# Fitting a minibinder to an HTH gntR-type domain-containing protein

A tryptophan sits in a loop of the target, an HTH gntR-type domain-containing protein, at a site that also includes its N-terminal strand and nearby helices. The binder is a 78-residue minibinder.

Target sequence: MVEFRIDRSSGLPAYLQLVRQVREALRLGWLGPGDRLPTVRDVVRSGGVNANTVLKAYRELELSGLVEARQGSGTFVKAGLGSTAPEVMDALRARLAEWVREAREAGLDEEDIDALVRSVVTAGKTEGEGVAVG

Starting binder: SPPIIFVSRNRVVAATDGGVMQVNLRQFKNPEELRRQVAEFRRQAERAKSEDERQRYLGLARGIELHLELLAEEAAAQ

Structure prediction before any mutation:
């Protein structure tokens, strides 16, 4: 079961917010195979979204192979995403937090930090070039 | 900001931008133990050193309350 958080001011479509929250939980191991997602009705009631938004999110998760609908029983997690050990995740998070602190001390605001982090992530995708260019 | 709450059959997870807390539901034998834990998490929220930590404790408490509601609904359906 999950209680979703919908941020209507974010500019991100609500269905994509639902999909991302489920995928994040699967990557972190907070949901796993056999766990049940809330019913469409429960999400509408708790999240303030219409049923078509929830159905769209659940269909996208199903098409990605992450969940499956079982007639009369609900929607269930079919596969996980994450395999990273908690200690490795904690170490990576700690190093990122230290970097963010240093960036703020150097005068970067949130938009600066977002831009810099994104540039590093995209550089790794395009040519295998590292952060040494920076 | 309010936490994202995950309630699986074995645990509750409360996540905010600043961190994550979780509790193992299998360590509780009955609904009364769960209700005592809700009260304890709410007390810990009152003593939290940051708003982010406070929201995580409140999220754990709410997650257990959701679990209790599901248990009550299952019992009523029998």

Every structure here, and every gain or loss in binding, is a computed estimate rather than a measurement. Each round makes one or two replacements in the current lead, the best binder so far.

## The binder's helices and loops

What is the net effect on binding of p.Arg62Tyr, in the binder's second helix? A net loss is predicted, so the starting design remains the current lead. An aromatic ring replaces a positive charge, but neither design can be placed reliably on the target, so contacts cannot explain the result.

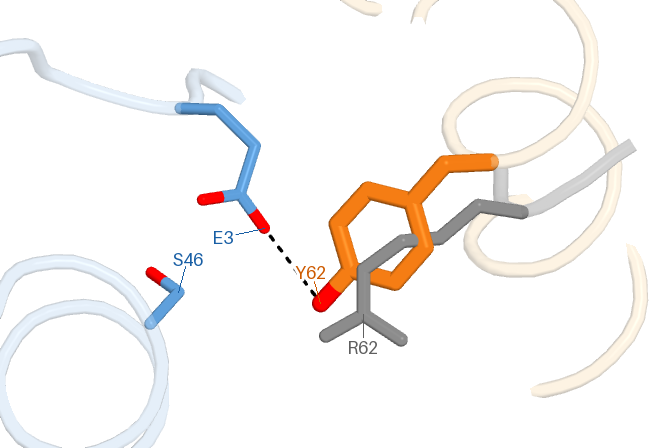
The p.Arg62Tyr replacement near target Glu3 and Ser46, with the old side chain gray, the new one orange and target residues blue. The close-ups each come from a single predicted structure, whose polar contacts are dashed; the text counts only contacts that most of the models share.

Would p.Arg9Asn/p.Phe41Tyr, in a loop and the first helix, bind less well than the current lead? No, it is predicted to bind better, and both replacements carry forward. The binder now has a credible position, where its Asn9 grazes target Asp35 and its Tyr41 makes no lasting contact. Neither replacement can be credited alone.

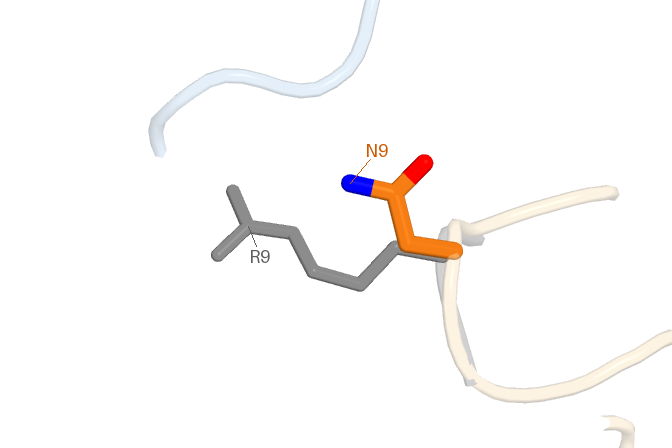
The p.Arg9Asn replacement, with the old binder laid onto the new pose and no target residue close enough to draw.

If p.Pro3His went into the binder's N-terminal loop, would the complex be more or less stable? Far less stable, by prediction. Binder Pro3 only brushes target Glu3 and Arg5, yet with histidine the docking becomes uncertain. Proline's rigidity may help set up the strand that follows.

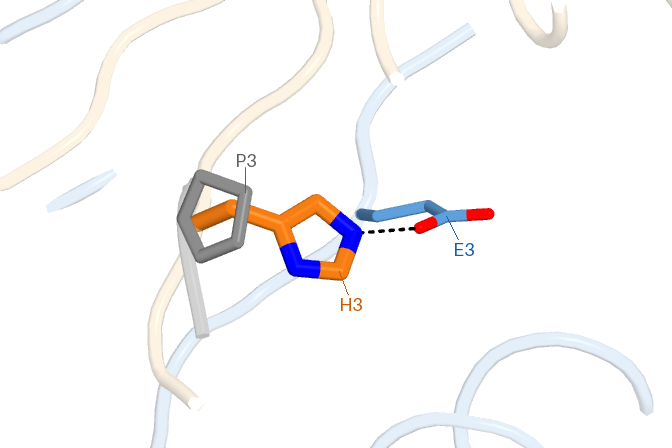
The p.Pro3His replacement beside target Glu3.

## The sheet facing target Trp30

Does p.Arg11His, in the second strand, improve on the current lead? No, predicted binding declines sharply. Binder Arg11 forms a salt bridge with target Asp90, whereas the histidine variant has no dependable placement. Shorter and mostly uncharged, histidine probably cannot sustain that bridge.

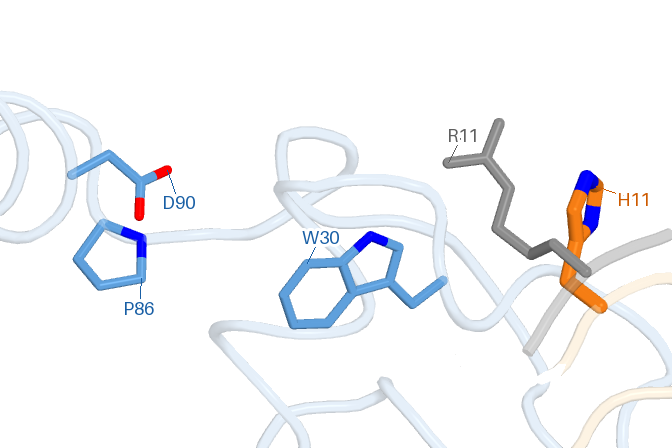
The p.Arg11His replacement with target Trp30, Pro86 and Asp90.

Does p.Ser8Ala, in the first strand, weaken or strengthen the association? It greatly weakens the modelled association. Binder Ser8 lightly touches target Trp30 and Asp35, and removing its hydroxyl leaves the complex unresolved. Such faint contacts do not explain so large a loss.

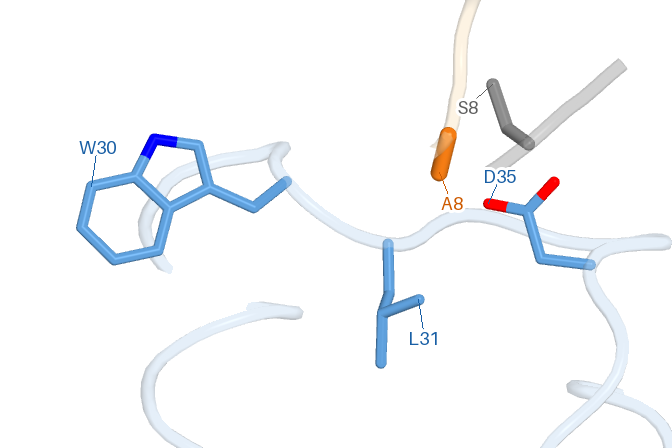
The p.Ser8Ala replacement with target Trp30, Leu31 and Asp35.

What is the net effect of p.Ala15Gln, in the second strand? A large gain in predicted binding, making this the current lead. Binder Ala15 scarcely reaches target Arg5 and Trp30, while glutamine rests against Trp30. The longer side chain plausibly covers more of the broad indole ring while keeping a polar tip.

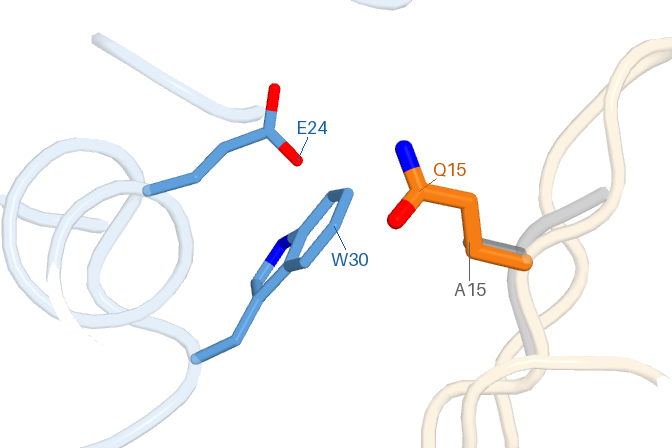
The p.Ala15Gln replacement with target Glu24 and Trp30.

## Along the target's N-terminal strand

Would p.Phe6Val, in the first strand, bind less well than the current lead? Yes, it is expected to bind less well. Binder Phe6 nestles among target Val2, Ala25, Trp30 and Leu31. Valine reaches only the last two, suggesting that it underfills this hydrophobic patch. Binder Pro2 also loses its packing against target Arg5.

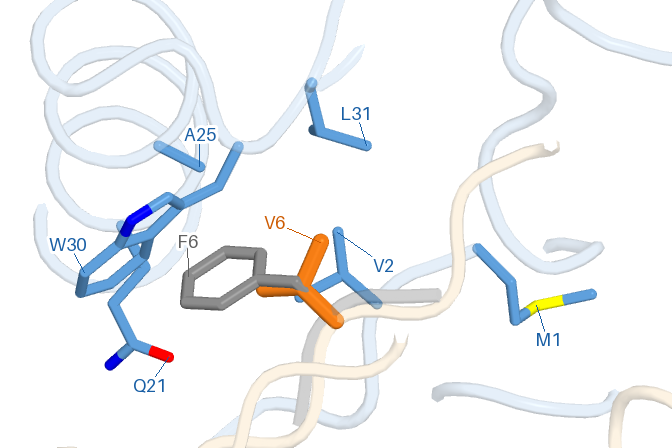
The p.Phe6Val replacement among target Met1, Val2, Gln21, Ala25, Trp30 and Leu31.

With p.Ile5Thr/p.Leu70Trp in the first strand and second helix, would the complex be more or less stable? Much less stable, as computed. Binder Ile5 lies against target Glu3, their backbones hydrogen-bonded. Threonine keeps that bond and adds others to target Val2 and Glu3, but loses the packing. Binder residue 70 trades target Met1 for Arg36, and binder Pro2 loses its hold on target Arg5. The extra hydrogen bonds apparently do not repay the lost packing.

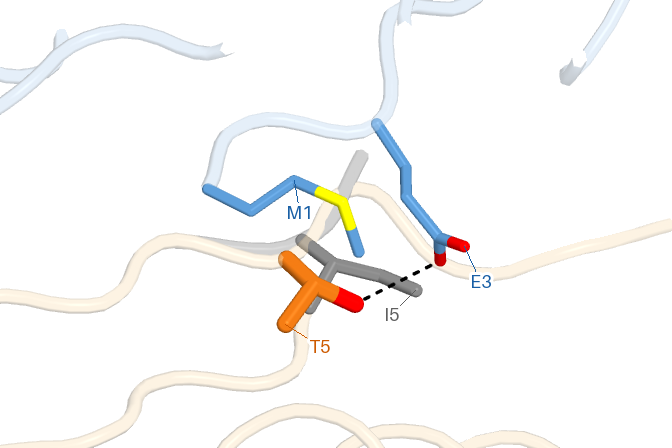
The p.Ile5Thr replacement with target Met1 and Glu3.

Does p.Ile5Trp/p.Val7Trp, both in the first strand, improve binding? No, predicted binding falls steeply. Binder Ile5 and Val7 pair backbone to backbone with target Glu3 and Met1, respectively, and pack against them. With two tryptophans no convincing complex emerges, perhaps because their bulk obstructs strand pairing.

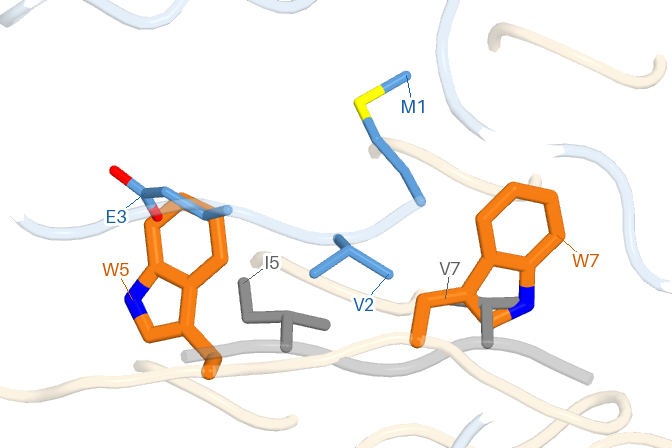
The p.Ile5Trp/p.Val7Trp replacements with target Met1, Val2 and Glu3.

Does p.Val7Lys/p.Gln22Met, in the first and third strands, weaken or strengthen the association? It is predicted to weaken it greatly. Lysine keeps valine's backbone bond and packing with target Met1. Binder Met22 leans on target Trp30 and Asp90, where glutamine only skimmed Asp90. However, binder Pro2 and Leu70 lose their packing with target Arg5 and Met1, which may outweigh the local gain.

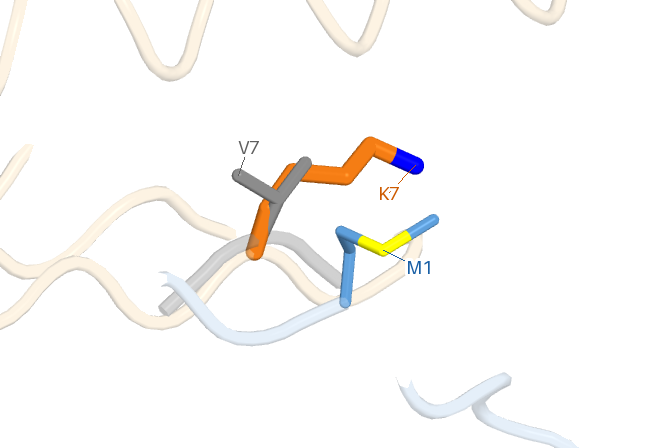
The p.Val7Lys replacement beside target Met1.

What is the net effect of p.Ile5Trp/p.Arg62Asn, in the first strand and second helix? A large loss in computed binding. In the current lead, target Glu3 is held by both binder Ile5 and a salt bridge from binder Arg62. The variant cannot be placed with confidence, possibly because both partners of that glutamate change at once.

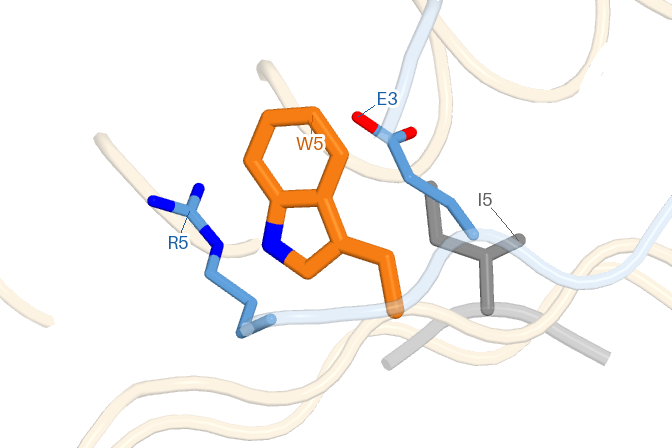
The p.Ile5Trp replacement with target Glu3 and Arg5.

## Around the target loop from Gly29 to Asp35

Would p.Arg11Glu, in the second strand, bind less well than the current lead? Yes, far less well, by prediction. Binder Arg11 hydrogen-bonds to the backbone of target Gly29 and pairs with Asp90. Glutamate holds no steady contact, and binder Val20 loses its packing against target Arg93. Charge repulsion may contribute, and together with the histidine result this suggests a need for a long, positive side chain.

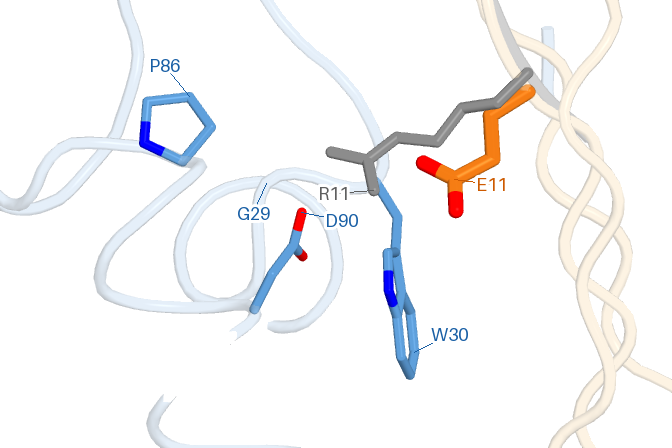
The p.Arg11Glu replacement with target Gly29, Trp30, Pro86 and Asp90.

If p.Ser8Gly went into the first strand, would the complex be more or less stable? More stable, as modelled, and this becomes the current lead. Glycine merely grazes target Trp30 and Asp35, as serine did, plus Leu31. The gains lie nearby: binder Phe6 reaches target Gln21, while binder Asn9 hydrogen-bonds to the backbone of target Gly29 and, through its own backbone, to Asp35. Glycine's small size and flexibility probably let its neighbours settle closer.

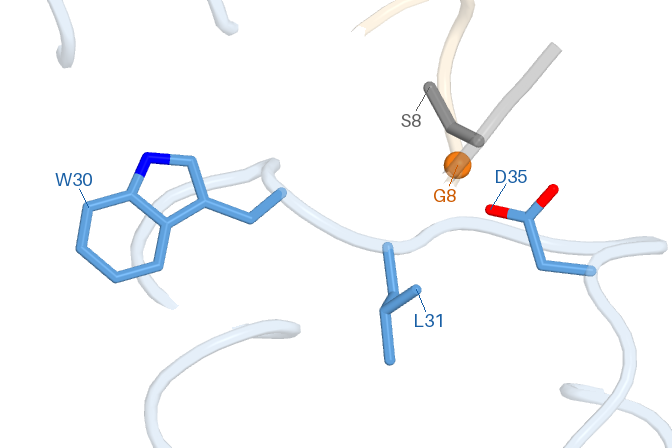
The p.Ser8Gly replacement with target Trp30, Leu31 and Asp35.

Does p.Gly8Tyr/p.Gln15Tyr, in the first and second strands, improve binding? No, predicted binding drops heavily. In the current lead, binder Gly8 skims the target loop, and binder Gln15 lies on target Trp30 and hydrogen-bonds to Glu24. With two tyrosines the binder's position becomes uncertain. Either ring could crowd the site.

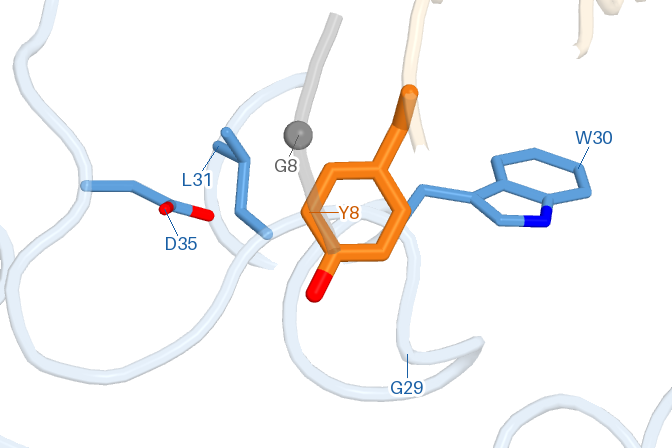
The p.Gly8Tyr replacement with target Gly29, Trp30, Leu31 and Asp35.

## The hydrophobic patch and its rim

Does p.Phe6Tyr/p.Leu66Ala, in the first strand and second helix, weaken or strengthen the association? It weakens the predicted association. Tyrosine keeps phenylalanine's contacts except target Gln21. Binder Leu66 brushes target Met1 and Glu3, alanine only Met1, and binder Leu70 stops packing against that methionine. The added hydroxyl or the trimmed helix side chain could be responsible.

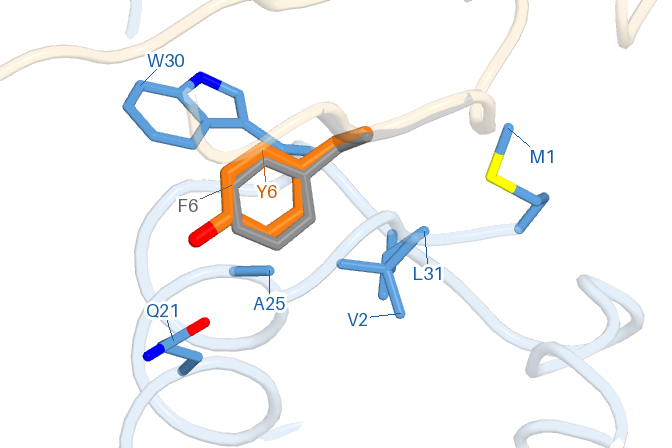
The p.Phe6Tyr replacement among target Met1, Val2, Gln21, Ala25, Trp30 and Leu31.

What is the net effect of p.Phe6Trp, at the same strand position? A large predicted loss. The bigger ring retains target Gln21, Ala25, Trp30 and Leu31 but exchanges Val2 for Val22. Since valine also fares worse here, the patch seems to favor phenylalanine's particular size and shape.

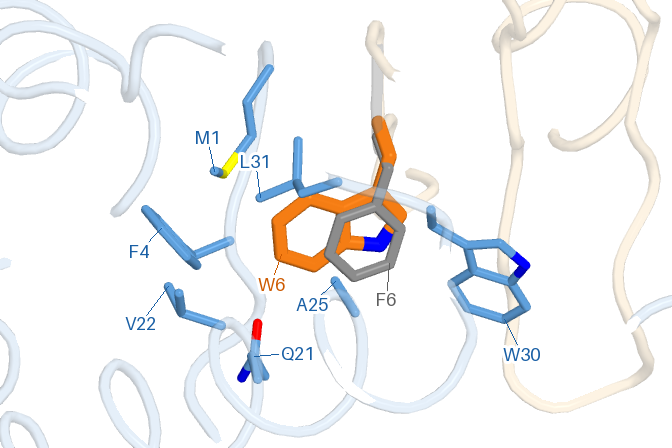
The p.Phe6Trp replacement among target Met1, Phe4, Gln21, Val22, Ala25, Trp30 and Leu31.

Would p.Gly8His, in the first strand, bind less well than the current lead? Yes, weaker binding is predicted. Where glycine makes only light contact, histidine presses against target Trp30, Leu31, Gly32 and Asp35, hydrogen-bonding to the last. But binder Phe6 and Asn9 lose the contacts that arrived with glycine, which appear to be worth more.

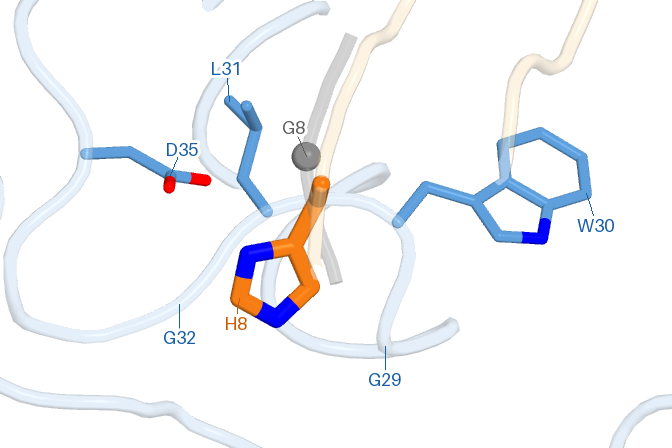
The p.Gly8His replacement with target Gly29, Trp30, Leu31, Gly32 and Asp35.

With p.Gly8Arg/p.Val13Ile in the first and second strands, would the complex be more or less stable? Far less stable, as computed. Binder Arg8 packs against target Leu31 and forms a salt bridge with Asp35. Isoleucine keeps valine's contact with target Trp30, and binder Leu66 settles onto target Met1. Yet binder Phe6 and Asn9 again lose the contacts gained with glycine. That is a plausible cause, though the isoleucine may share responsibility.

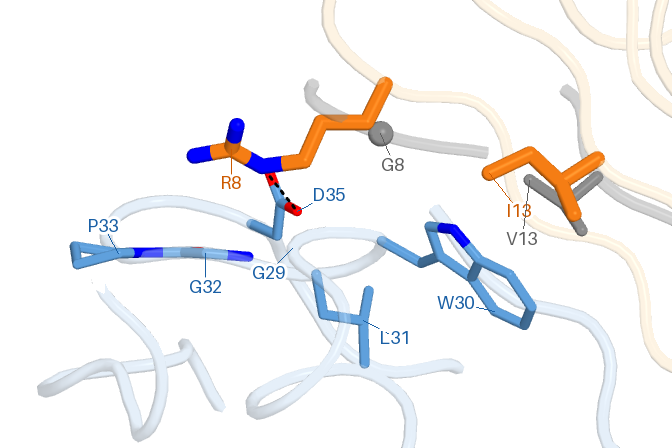
The p.Gly8Arg/p.Val13Ile replacements with target Gly29, Trp30, Leu31, Gly32, Pro33 and Asp35.

## The whole interface

The best design carries p.Ser8Gly/p.Arg9Asn/p.Ala15Gln/p.Phe41Tyr. It is predicted to bind far better than the start, through a confidently modelled interface.

Final binder: SPPIIFVGNNRVVAQTDGGVMQVNLRQFKNPEELRRQVAEYRRQAERAKSEDERQRYLGLARGIELHLELLAEEAAAQ

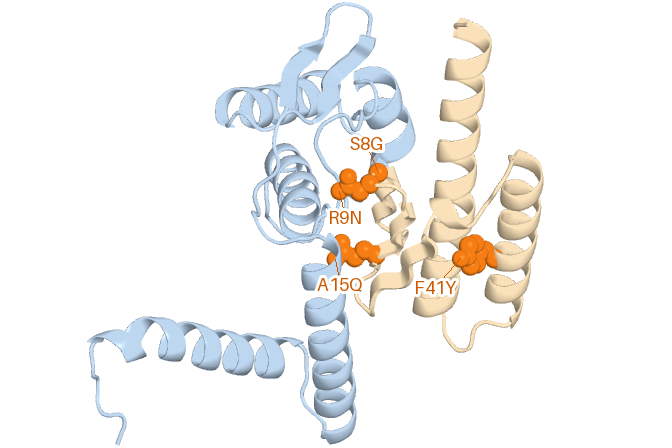
The whole final complex, with the target pale blue, the binder pale orange and side chains that differ from the start as orange spheres.

The predictions favor a binder strand that pairs with the target's N-terminus, with β-branched Ile5 and Val7 flanking a Phe6 that fills the hydrophobic patch. They favor glycine at binder position 8, which seems to let Asn9 hydrogen-bond to the target loop, and glutamine at 15, which joins binder Val13 and Val20 against target Trp30.

Around this core, the models favor binder Arg11 opposite target Asp90 and a retained binder Pro3. Binder Asp17, Arg62 and Glu73 form salt bridges with target Arg5, Glu3 and Arg36, respectively, though no round isolates the worth of these bridges.

The predictions argue against shrinking or enlarging binder Phe6, removing the positive charge at 11, and, less certainly, putting bulky or polar residues at 5 and 7. Above all, they disfavor new contacts that come at the expense of those the binder already makes.